The target is a response regulator receiver domain-containing protein from Actinoplanes. Its site is a largely helical surface that mixes acidic and hydrophobic side chains, bordered by the N-terminus and several loops.

Target sequence: MAVLLIAEDDEDIALVLVRVFKRTGMTVFRASDGRAAFEAILEKRPDIVLTDLGMPHMDGWELIDAIRAHPDDDVRRVPIAILSGHLRPGDPRAGQAQVCAIMLKPCPNEQLLATMEELVSVGPHGHDAADNLCPADLPVTV

The starting binder is an antibody Fv: VH: QVQLQQSGPELVKPGASVKISCKASGYSITDGPTSWVKQRPGEGPEWIGRIYVLLGRTSSTGKFKDKATLTADKSSNTAYIHLSSLTSEDSAVYFCARENRFAGEFYWGQGTTLTVSS VL: DIQMTQSPASLSASVGEAVTITCRLSENANNRLAWYQQKQGKSPQLLVYRASDLEEGVPSRFSGSGSGTQFSLKINSLQPEDFGTYYCQHHYGRPRTFGGGTKLEIK

Computed backbone of the complex, before any changes:
């Protein structure tokens, strides 16, 4: 059984996401902000992270940076997908983000599940600045 | 009842190409990825790659990148592997497999024997 | 790539005996390990996933165990239908890799 951490501050969205992924047999943890998410990642060691960008205390970009800077490979190399409502087309951070997939809200549940399943299949991998390659090679979804 | 039914045995000459089919029943081929595996006689299985129809994506190991092309036809609920430039090293049983979603273990088709003989 | 070393390569046993097959991984696969049984001329059939979870319909005489980089499949009280070849496979990341197999023969 794969372990998912969802970082999402909107409670209604989070409950829907938790229900969607739990039906697949995954173990799901939810954090309501980026700081709580980072602490949960350190404790729970998820196989995959799904994060929003706009969150209190530590936004999604800051969360990603903290994960990728962590010295422990089990944390640093975790697959990360963004699910966001407000990412502007051409945002330079999207082109340089150390993430495996970017999805825009609303995202059909089957597309969300398929993307996350593909990332779990790829597993832990590197996103260092010199390599800048993601073995998943999933498209940035607009 | 979930089943994968593969096409029948193939006998081909070196340098030829072949296309092996894998028809799914009891579920839609878009419900999850389909993997392909090669097994030579007396050897363990070797993963070739997979196709995820909903994502429009395929992947394969470097060994098979130029040997195998994975496709699917949603309307016939069938996945395919196309093997090109065949040599005797390609003689094997080829399996398709359904991967359990998020878990990744395999549920196999019956296999297709490919014999490449001059 | 995660390399998988399976032992023994072959094993002879009598009906009613217990046997243990091992699989050693070159690196930790987070217990994402499966065991398959393959009869001559047939496709592999799933027995165990996530190291120790029995697939539905698999007899309770089969059990998987282990963690980290070392795993085992145990078969208690062998039955005539249990003879064949057994493979371990990791399902943690890519590429998926398999052990070389253990051929279990009747003594």
């Amino acid at each position: 059984m794969a372990v998912l951490l969802i970082a999402e501050d909107d409670e209604d969205i989070a409950l829907v996401l938790v229900r969607v992924f739990k039906r697949t047999g995954m173990t799901v943890f939810r954090a309501s902000d980026g700081r709580a998410a980072f602490e949960a990642i350190l404790e729970k060691r998820p196989d995959i992270v799904l994060t929003d960008l706009g969150m209190p205390h530590m936004d999604g970009w800051e969360l990603i940076d903290a994960i990728r800077a962590h010295p422990d490979d089990d944390v640093r190399r975790v697959p990360i997908a963004i699910l966001s409502g407000h990412l502007r087309p051409g945002d330079p951070r999207a082109g340089q983000a150390q993430v495996c997939a970017i999805m825009l809200k609303p995202c059909p549940n089957e597309q969300l599940l398929a993307t996350m399943e593909e990332l779990v299949s790829v597993g832990p991998h590197g996103h260092d600045a010199a390599d800048n390659l993601c073995p998943a090679d999933l498209p940035v979804t607009v | 009842q979930v089943q994968l039914q593969q096409s029948g045995p193939e006998l081909v000459k070196p340098g030829a190409s072949v296309k092996i089919s894998c028809k799914a029943s009891g579920y839609s081929i878009t419900d999850g990825p389909t993997s392909w595996v090669k097994q030579r006689p007396g050897e363990g299985p070797e993963w070739i790659g997979r196709i995820y129809v909903l994502l429009g994506r395929t992947s394969s190991t470097g060994k098979f990148k130029d040997k195998a092309t994975l496709t699917a036809d949603k309307s016939s609920n069938t996945a395919y592997i196309h093997l090109s430039s065949l040599t005797s090293e390609d003689s094997a049983v080829y399996f398709c497999a359904r991967e359990n979603r998020f878990a990744g273990e395999f549920y196999w088709g019956q296999g297709t024997t490919l014999t490449v003989s001059s | 790539d995660i390399q998988m070393t399976q032992s023994p390569a072959s094993l002879s046993a009598s009906v009613g005996e217990a046997v243990t097959i091992t699989c050693r991984l070159s690196e930790n696969a987070n217990n994402r390990l499966a065991w398959y049984q393959q009869k001559q001329g047939k496709s592999p059939q799933l027995l165990v996933y996530r190291a120790s979870d029995l697939e539905e319909g698999v007899p309770s005489r089969f059990s998987g165990s282990g963690s980290g980089t070392q795993f085992s499949l145990k078969i208690n009280s062998l039955q005539p239908e249990d003879f064949g070849t057994y493979y371990c496979q990791h399902h943690y990341g890519r590429p998926r890799t398999f052990g070389g197999g253990t051929k279990l023969e009747i003594k």

Each chain is numbered sequentially, without an antibody numbering scheme. All structures here are computer models, and every effect on binding is predicted from them rather than measured.

What does light-chain Arg32Lys do to the starting design? It is predicted to be neutral. The arginine only grazes target Ala2 and Asp47, whereas lysine forms a salt bridge with Asp47 and a hydrogen bond to the target's Met1 backbone. Elsewhere, target Glu117 gains a salt bridge to heavy-chain Arg50, but loses polar bonds to heavy-chain Tyr52 and Arg101 and sits near the like charge of heavy-chain Glu99. These changes may cancel out. The starting design remains the running best.

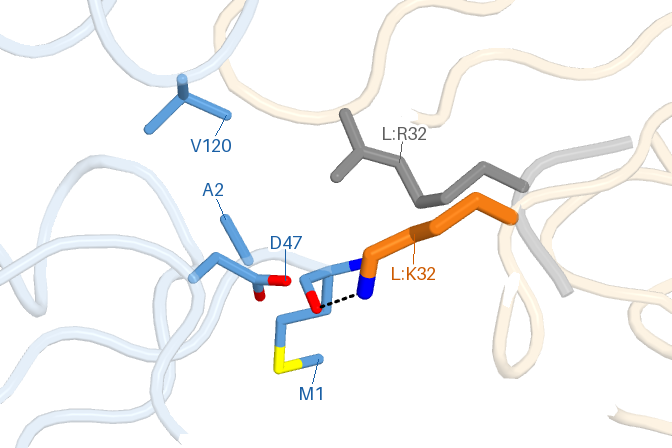
Light-chain Arg32Lys, with the old side chain gray, the new one orange, and target Met1, Ala2, Asp47 and Val120 blue. The close-ups each come from a single predicted structure, whose polar contacts are dashed; the text goes by what most predictions agree on, which may be fewer bonds.

How does heavy-chain Asn100Ser fare? This edit is predicted to be beneficial and joins the running best. Neither side chain makes a lasting target contact from this CDR-H3 position, although light-chain Arg32 gains a hydrogen bond to the target's Met1 backbone. An effect on loop shape is possible, but the contacts offer no direct explanation.

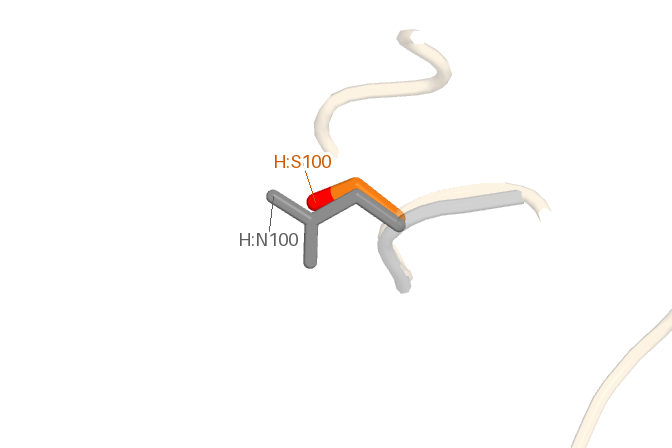
Heavy-chain Asn100Ser, with no target residue near enough to draw.

What follows from light-chain Asn30Tyr? It is predicted to be deleterious and is dropped. In CDR-L1, the asparagine hydrogen-bonds to target Asp47, while tyrosine finds no stable partner. Heavy-chain Pro33 also loses its packing against target Glu117. The short amide probably places a donor beside the carboxylate in a way the long aromatic side chain cannot.

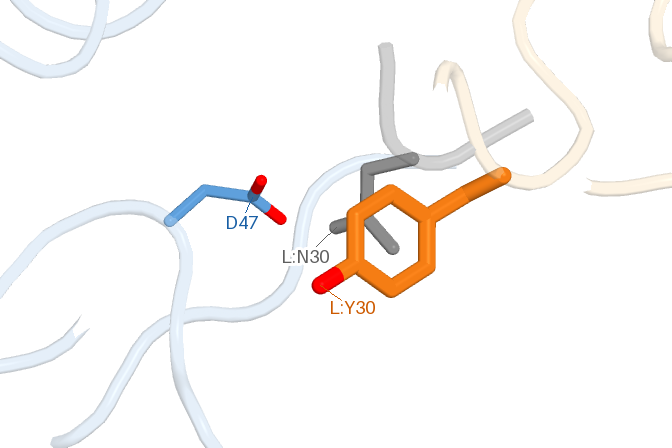
Light-chain Asn30Tyr beside target Asp47.

What about heavy-chain Leu54Ala, in CDR-H2? The predicted effect is deleterious, so the running best stands. Leucine rests against target Glu110 and Ala114, which alanine hardly reaches. Light-chain contacts also rearrange: Gly93 gains a backbone hydrogen bond to target Ser121 while Arg94 lets go of that serine. The cost could come from the lost packing, the rearrangement or both.

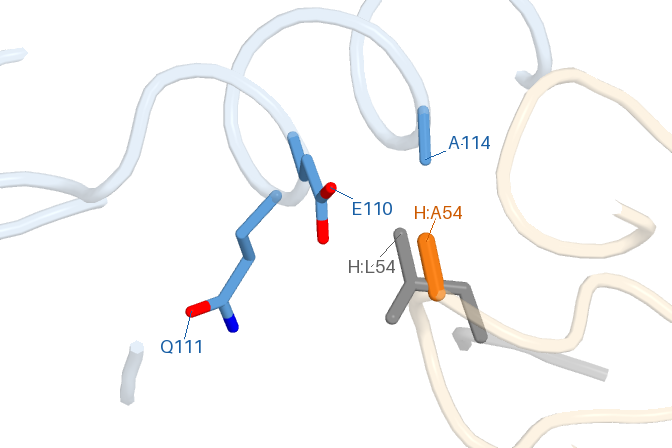
Heavy-chain Leu54Ala with target Glu110, Gln111 and Ala114.

How does the design respond to heavy-chain Phe102Tyr? The edit is predicted to be strongly deleterious and is discarded. This CDR-H3 phenylalanine sits in a mostly hydrophobic pocket formed by target Phe21, Thr24, Met26, Leu113, Met116, Glu117 and Val120. The variant cannot be placed reliably on the target, so its contacts are unknown. A plausible cause is the cost of burying a hydroxyl without a hydrogen-bond partner.

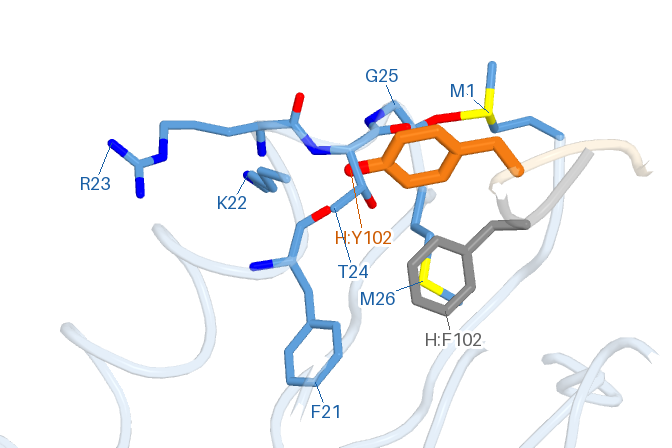
Heavy-chain Phe102Tyr laid onto the earlier design's pose, near target Met1, Phe21, Thr24 and Met26.

What comes of reversing a CDR-L3 charge with light-chain Arg96Glu? This is predicted to be strongly deleterious, and arginine stays. It lies against target Ser121 and hydrogen-bonds to its backbone and side chain; with glutamate, no dependable complex emerges. Glutamate cannot donate those bonds, and its negative charge probably suits the nearby acidic helix poorly.

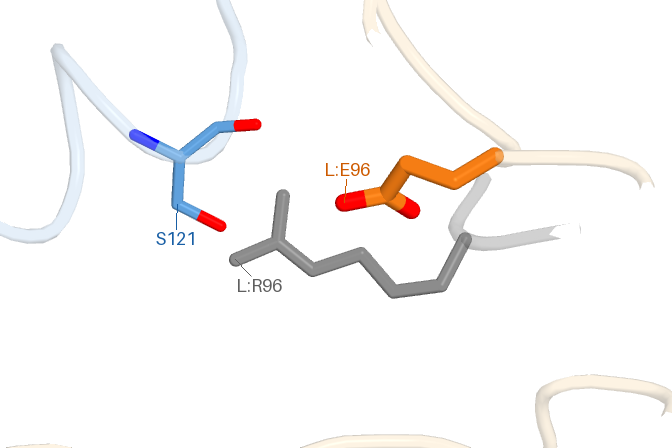
Light-chain Arg96Glu beside target Ser121.

What if heavy-chain Phe102Tyr is paired with light-chain Gly93Glu? The pair is predicted to be strongly deleterious, and neither edit is kept. The glycine only skims the target stretch from Val120 to Gly123, and the variant's placement is uncertain. Since the tyrosine edit had a similar result alone, this trial says little about the glutamate.

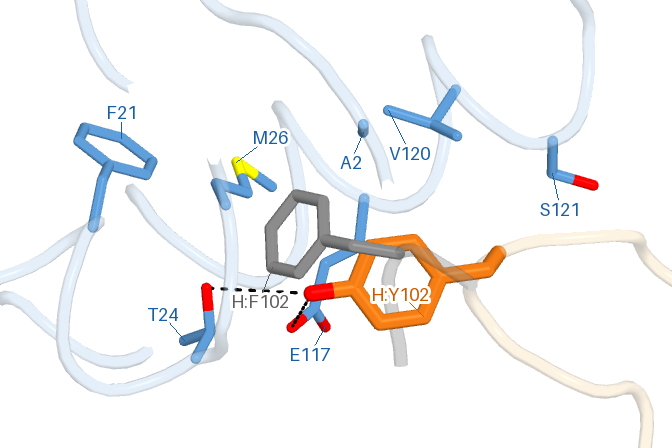
Heavy-chain Phe102Tyr among target Phe21, Thr24, Met26, Glu117 and Val120.

How do heavy-chain Pro33Thr and light-chain Arg32Ile work out together? They are predicted to be strongly deleterious and are set aside. In the running best, the CDR-H1 proline leans on target Glu117, while the arginine bonds to the target's Met1 backbone and pairs with its Asp47. Isoleucine's side chain can do neither. With no trustworthy model of the new complex, however, the cost cannot be assigned to either edit.

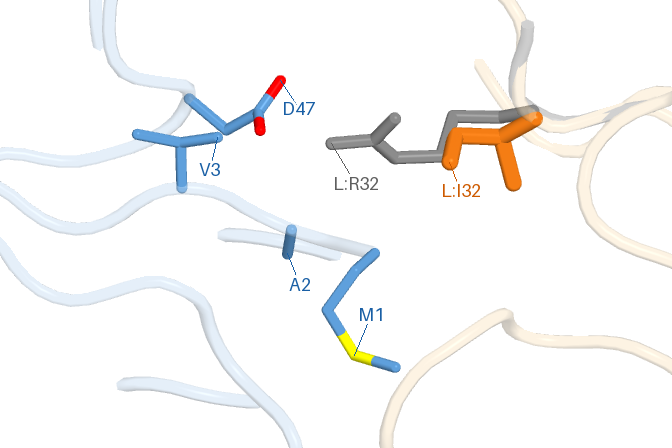
Light-chain Arg32Ile laid onto the earlier design's pose, with target Met1, Ala2, Val3 and Asp47.

What is the effect of light-chain Asn30Gly? It is predicted to be deleterious, leaving the running best unchanged. Glycine gives up the hydrogen bond to target Asp47. Light-chain Arg32 now packs against that aspartate but loses its bond to target Met1. Both a larger and a smaller replacement have fared worse, which suggests that the amide's hydrogen bond matters.

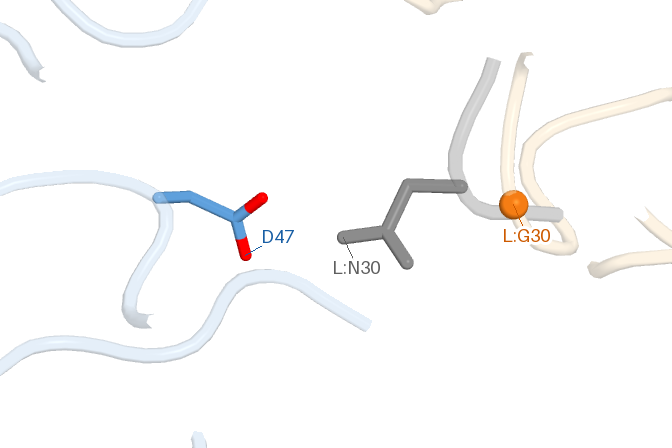
Light-chain Asn30Gly beside target Asp47.

Where does heavy-chain Phe102His lead? Histidine is predicted to be strongly deleterious and is not adopted. The phenylalanine's extensive packing gives way to a model with no well-defined binding position. Histidine and tyrosine are both aromatic but more polar, so the pocket appears to need a nonpolar side chain, with aromaticity alone insufficient.

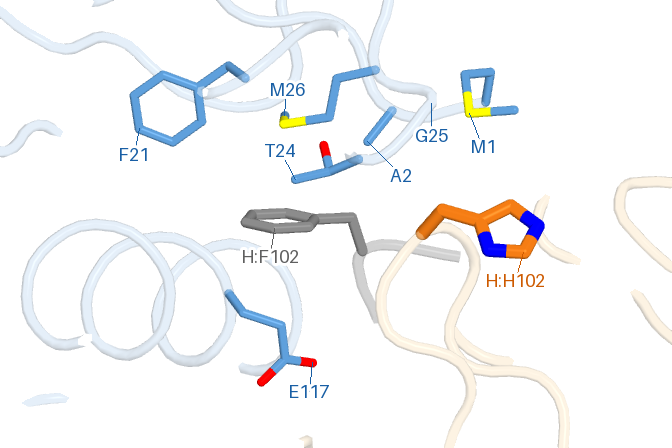
Heavy-chain Phe102His laid onto the earlier design's pose, near target Phe21, Thr24, Met26 and Glu117.

What happens with heavy-chain Tyr52Asn? It is predicted to be beneficial and is carried forward alongside heavy-chain Ser100. The CDR-H2 tyrosine lies against target Ala114 and Glu117, whereas asparagine hydrogen-bonds to the Ala114 backbone and to target Glu118. A compact polar group seems to suit this stretch of helix. Light-chain Arg96 meanwhile loses its hydrogen bonds to target Ser121, so their loss alone probably does not explain the earlier glutamate result.

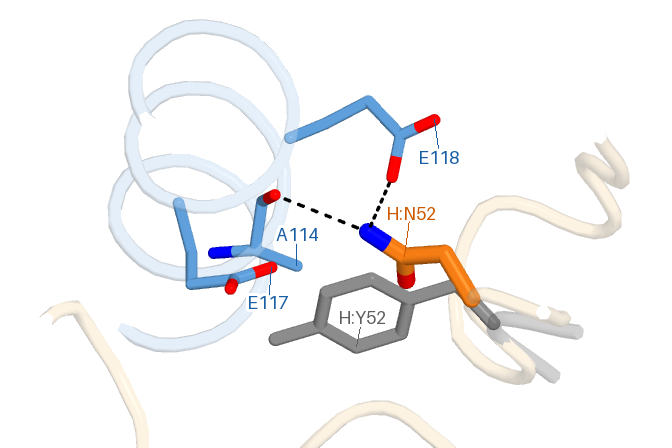
Heavy-chain Tyr52Asn with target Ala114, Glu117 and Glu118.

What results from combining heavy-chain Leu54Ala and Arg101Ala? Together they are predicted to be beneficial, and both enter the running best. Heavy-chain Ala54 still packs against target Glu110, though no longer against Ala114. Heavy-chain Ala101 gives up the arginine's salt bridge to Glu110 and only brushes target Thr24 and Glu117. These losses do not explain the gain. Leu54Ala was unfavorable alone, but that was before Tyr52Asn, and Arg101Ala is untested alone, so the credit belongs to the pair.

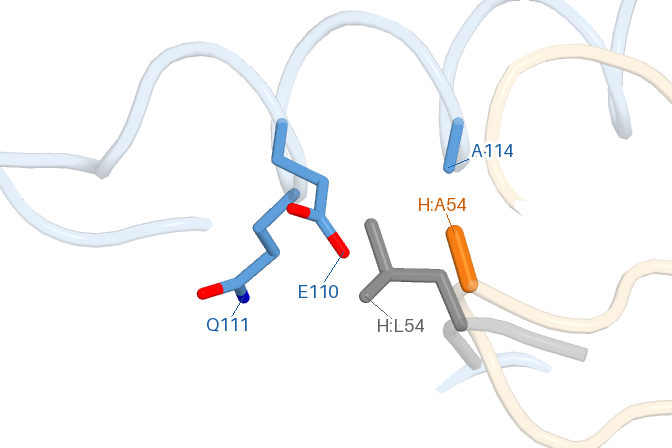
Heavy-chain Leu54Ala near target Glu110, Gln111 and Ala114.

How does light-chain Arg32Asn compare with the running best? It is predicted to be deleterious, so arginine is retained. Asparagine loses the hydrogen bond to the target's Met1 backbone and the salt bridge to its Asp47, and light-chain Asn30 also releases that aspartate. Lysine made the Met1 and Asp47 contacts in its neutral trial, suggesting that reach and positive charge are what count.

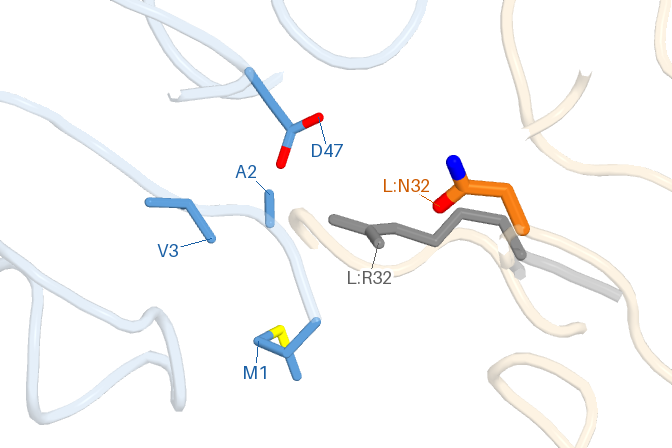
Light-chain Arg32Asn with target Met1, Ala2, Val3 and Asp47.

What do heavy-chain Gly104Phe and light-chain Asn30Tyr do jointly? The combination is predicted to be strongly deleterious and is rejected. Where glycine had no regular contact, phenylalanine meets target Met1 and Ala2, and the tyrosine engages target Arg77 and Pro124 in place of Asp47. The binder shifts, breaking the bonds of heavy-chain Asn52 to target Ala114 and Glu118, and of heavy-chain Arg50 to target Glu117. The new contacts apparently fail to repay those losses.

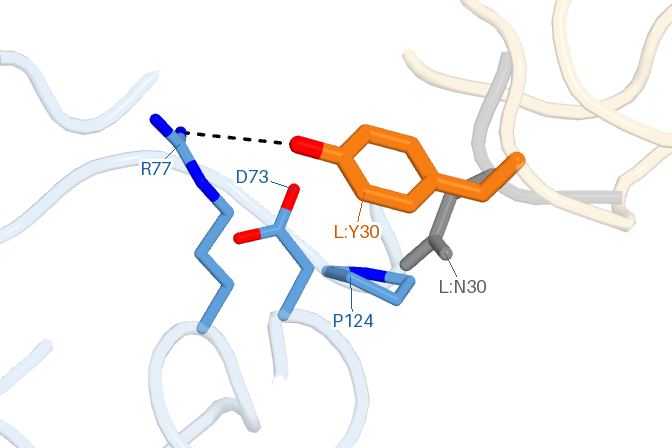
Light-chain Asn30Tyr, with the old binder laid onto the new pose, near target Asp73, Arg77 and Pro124.

And if heavy-chain Gly104Phe comes with heavy-chain Ala103Thr? This pairing is predicted to be deleterious, and the running best holds. Position 103 has no persistent target contact before or after. The phenylalanine now settles against target Glu117, Val120 and Ser121, but heavy-chain Asn52 and light-chain Arg32 lose their hydrogen bonds to the target backbone. Bulk at 104 may disturb the fit, though no trial isolates it.

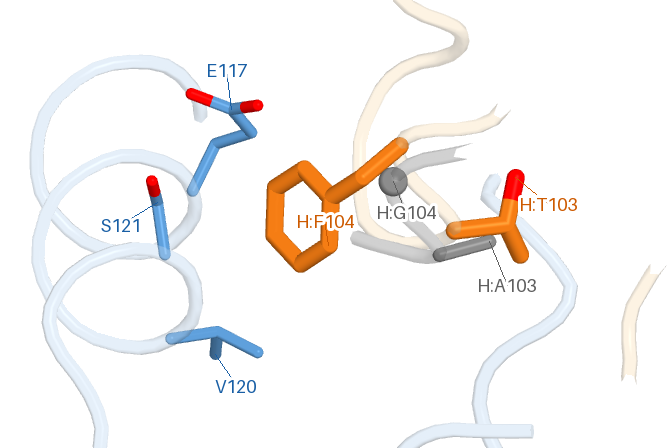
Heavy-chain Gly104Phe and Ala103Thr with target Glu117, Val120 and Ser121.

What is the outcome of heavy-chain Pro33Gly with light-chain Arg96Thr? These edits are predicted to be deleterious and are left out. Glycine keeps little of the proline's packing against target Glu117, and threonine loses the arginine's faint contact with target Ser121. Among other changes, the salt bridge from heavy-chain Arg57 to target Asp137 disappears. A more flexible CDR-H1 could contribute, but the two effects cannot be separated.

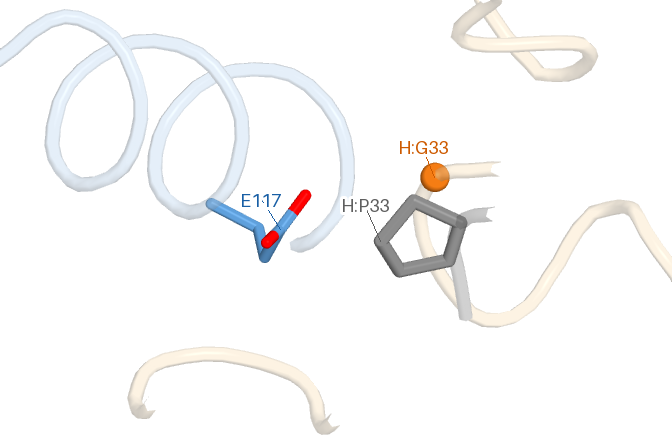
Heavy-chain Pro33Gly beside target Glu117.

The best design overall carries heavy-chain Tyr52Asn, Leu54Ala, Asn100Ser and Arg101Ala. It is predicted to be far better than the start, and its interface is modelled with confidence.

Its sequence is: VH: QVQLQQSGPELVKPGASVKISCKASGYSITDGPTSWVKQRPGEGPEWIGRINVALGRTSSTGKFKDKATLTADKSSNTAYIHLSSLTSEDSAVYFCARESAFAGEFYWGQGTTLTVSS VL: DIQMTQSPASLSASVGEAVTITCRLSENANNRLAWYQQKQGKSPQLLVYRASDLEEGVPSRFSGSGSGTQFSLKINSLQPEDFGTYYCQHHYGRPRTFGGGTKLEIK

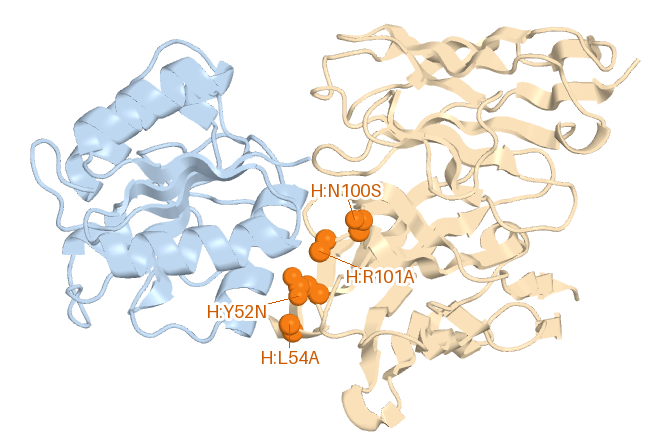
The whole final complex, with the target pale blue, the binder pale orange and the side chains that differ from the start as orange spheres.

The predictions favor a hydrophobic anchor surrounded by polar contacts. The anchor is heavy-chain Phe102, in the pocket around target Phe21, Met26 and Met116. Along the acidic helix, they favor a short hydrogen-bonding asparagine at heavy-chain 52. Heavy-chain Arg50 and light-chain Arg94 supply salt bridges there, and heavy-chain Pro33 and Leu55 add packing, though none of these is tested alone. Near target Met1 and Asp47, the preference is for asparagine at light-chain 30 and a long, positive side chain at light-chain 32. Serine at heavy-chain 100 and the paired alanines at 54 and 101 are also favored, for reasons the contacts leave open.

The predictions argue against polar rings at heavy-chain 102, glutamate at light-chain 96 and edits that give up the bonds to target Asp47. Less certainly, they discourage bulk at heavy-chain 104 and replacing heavy-chain Pro33.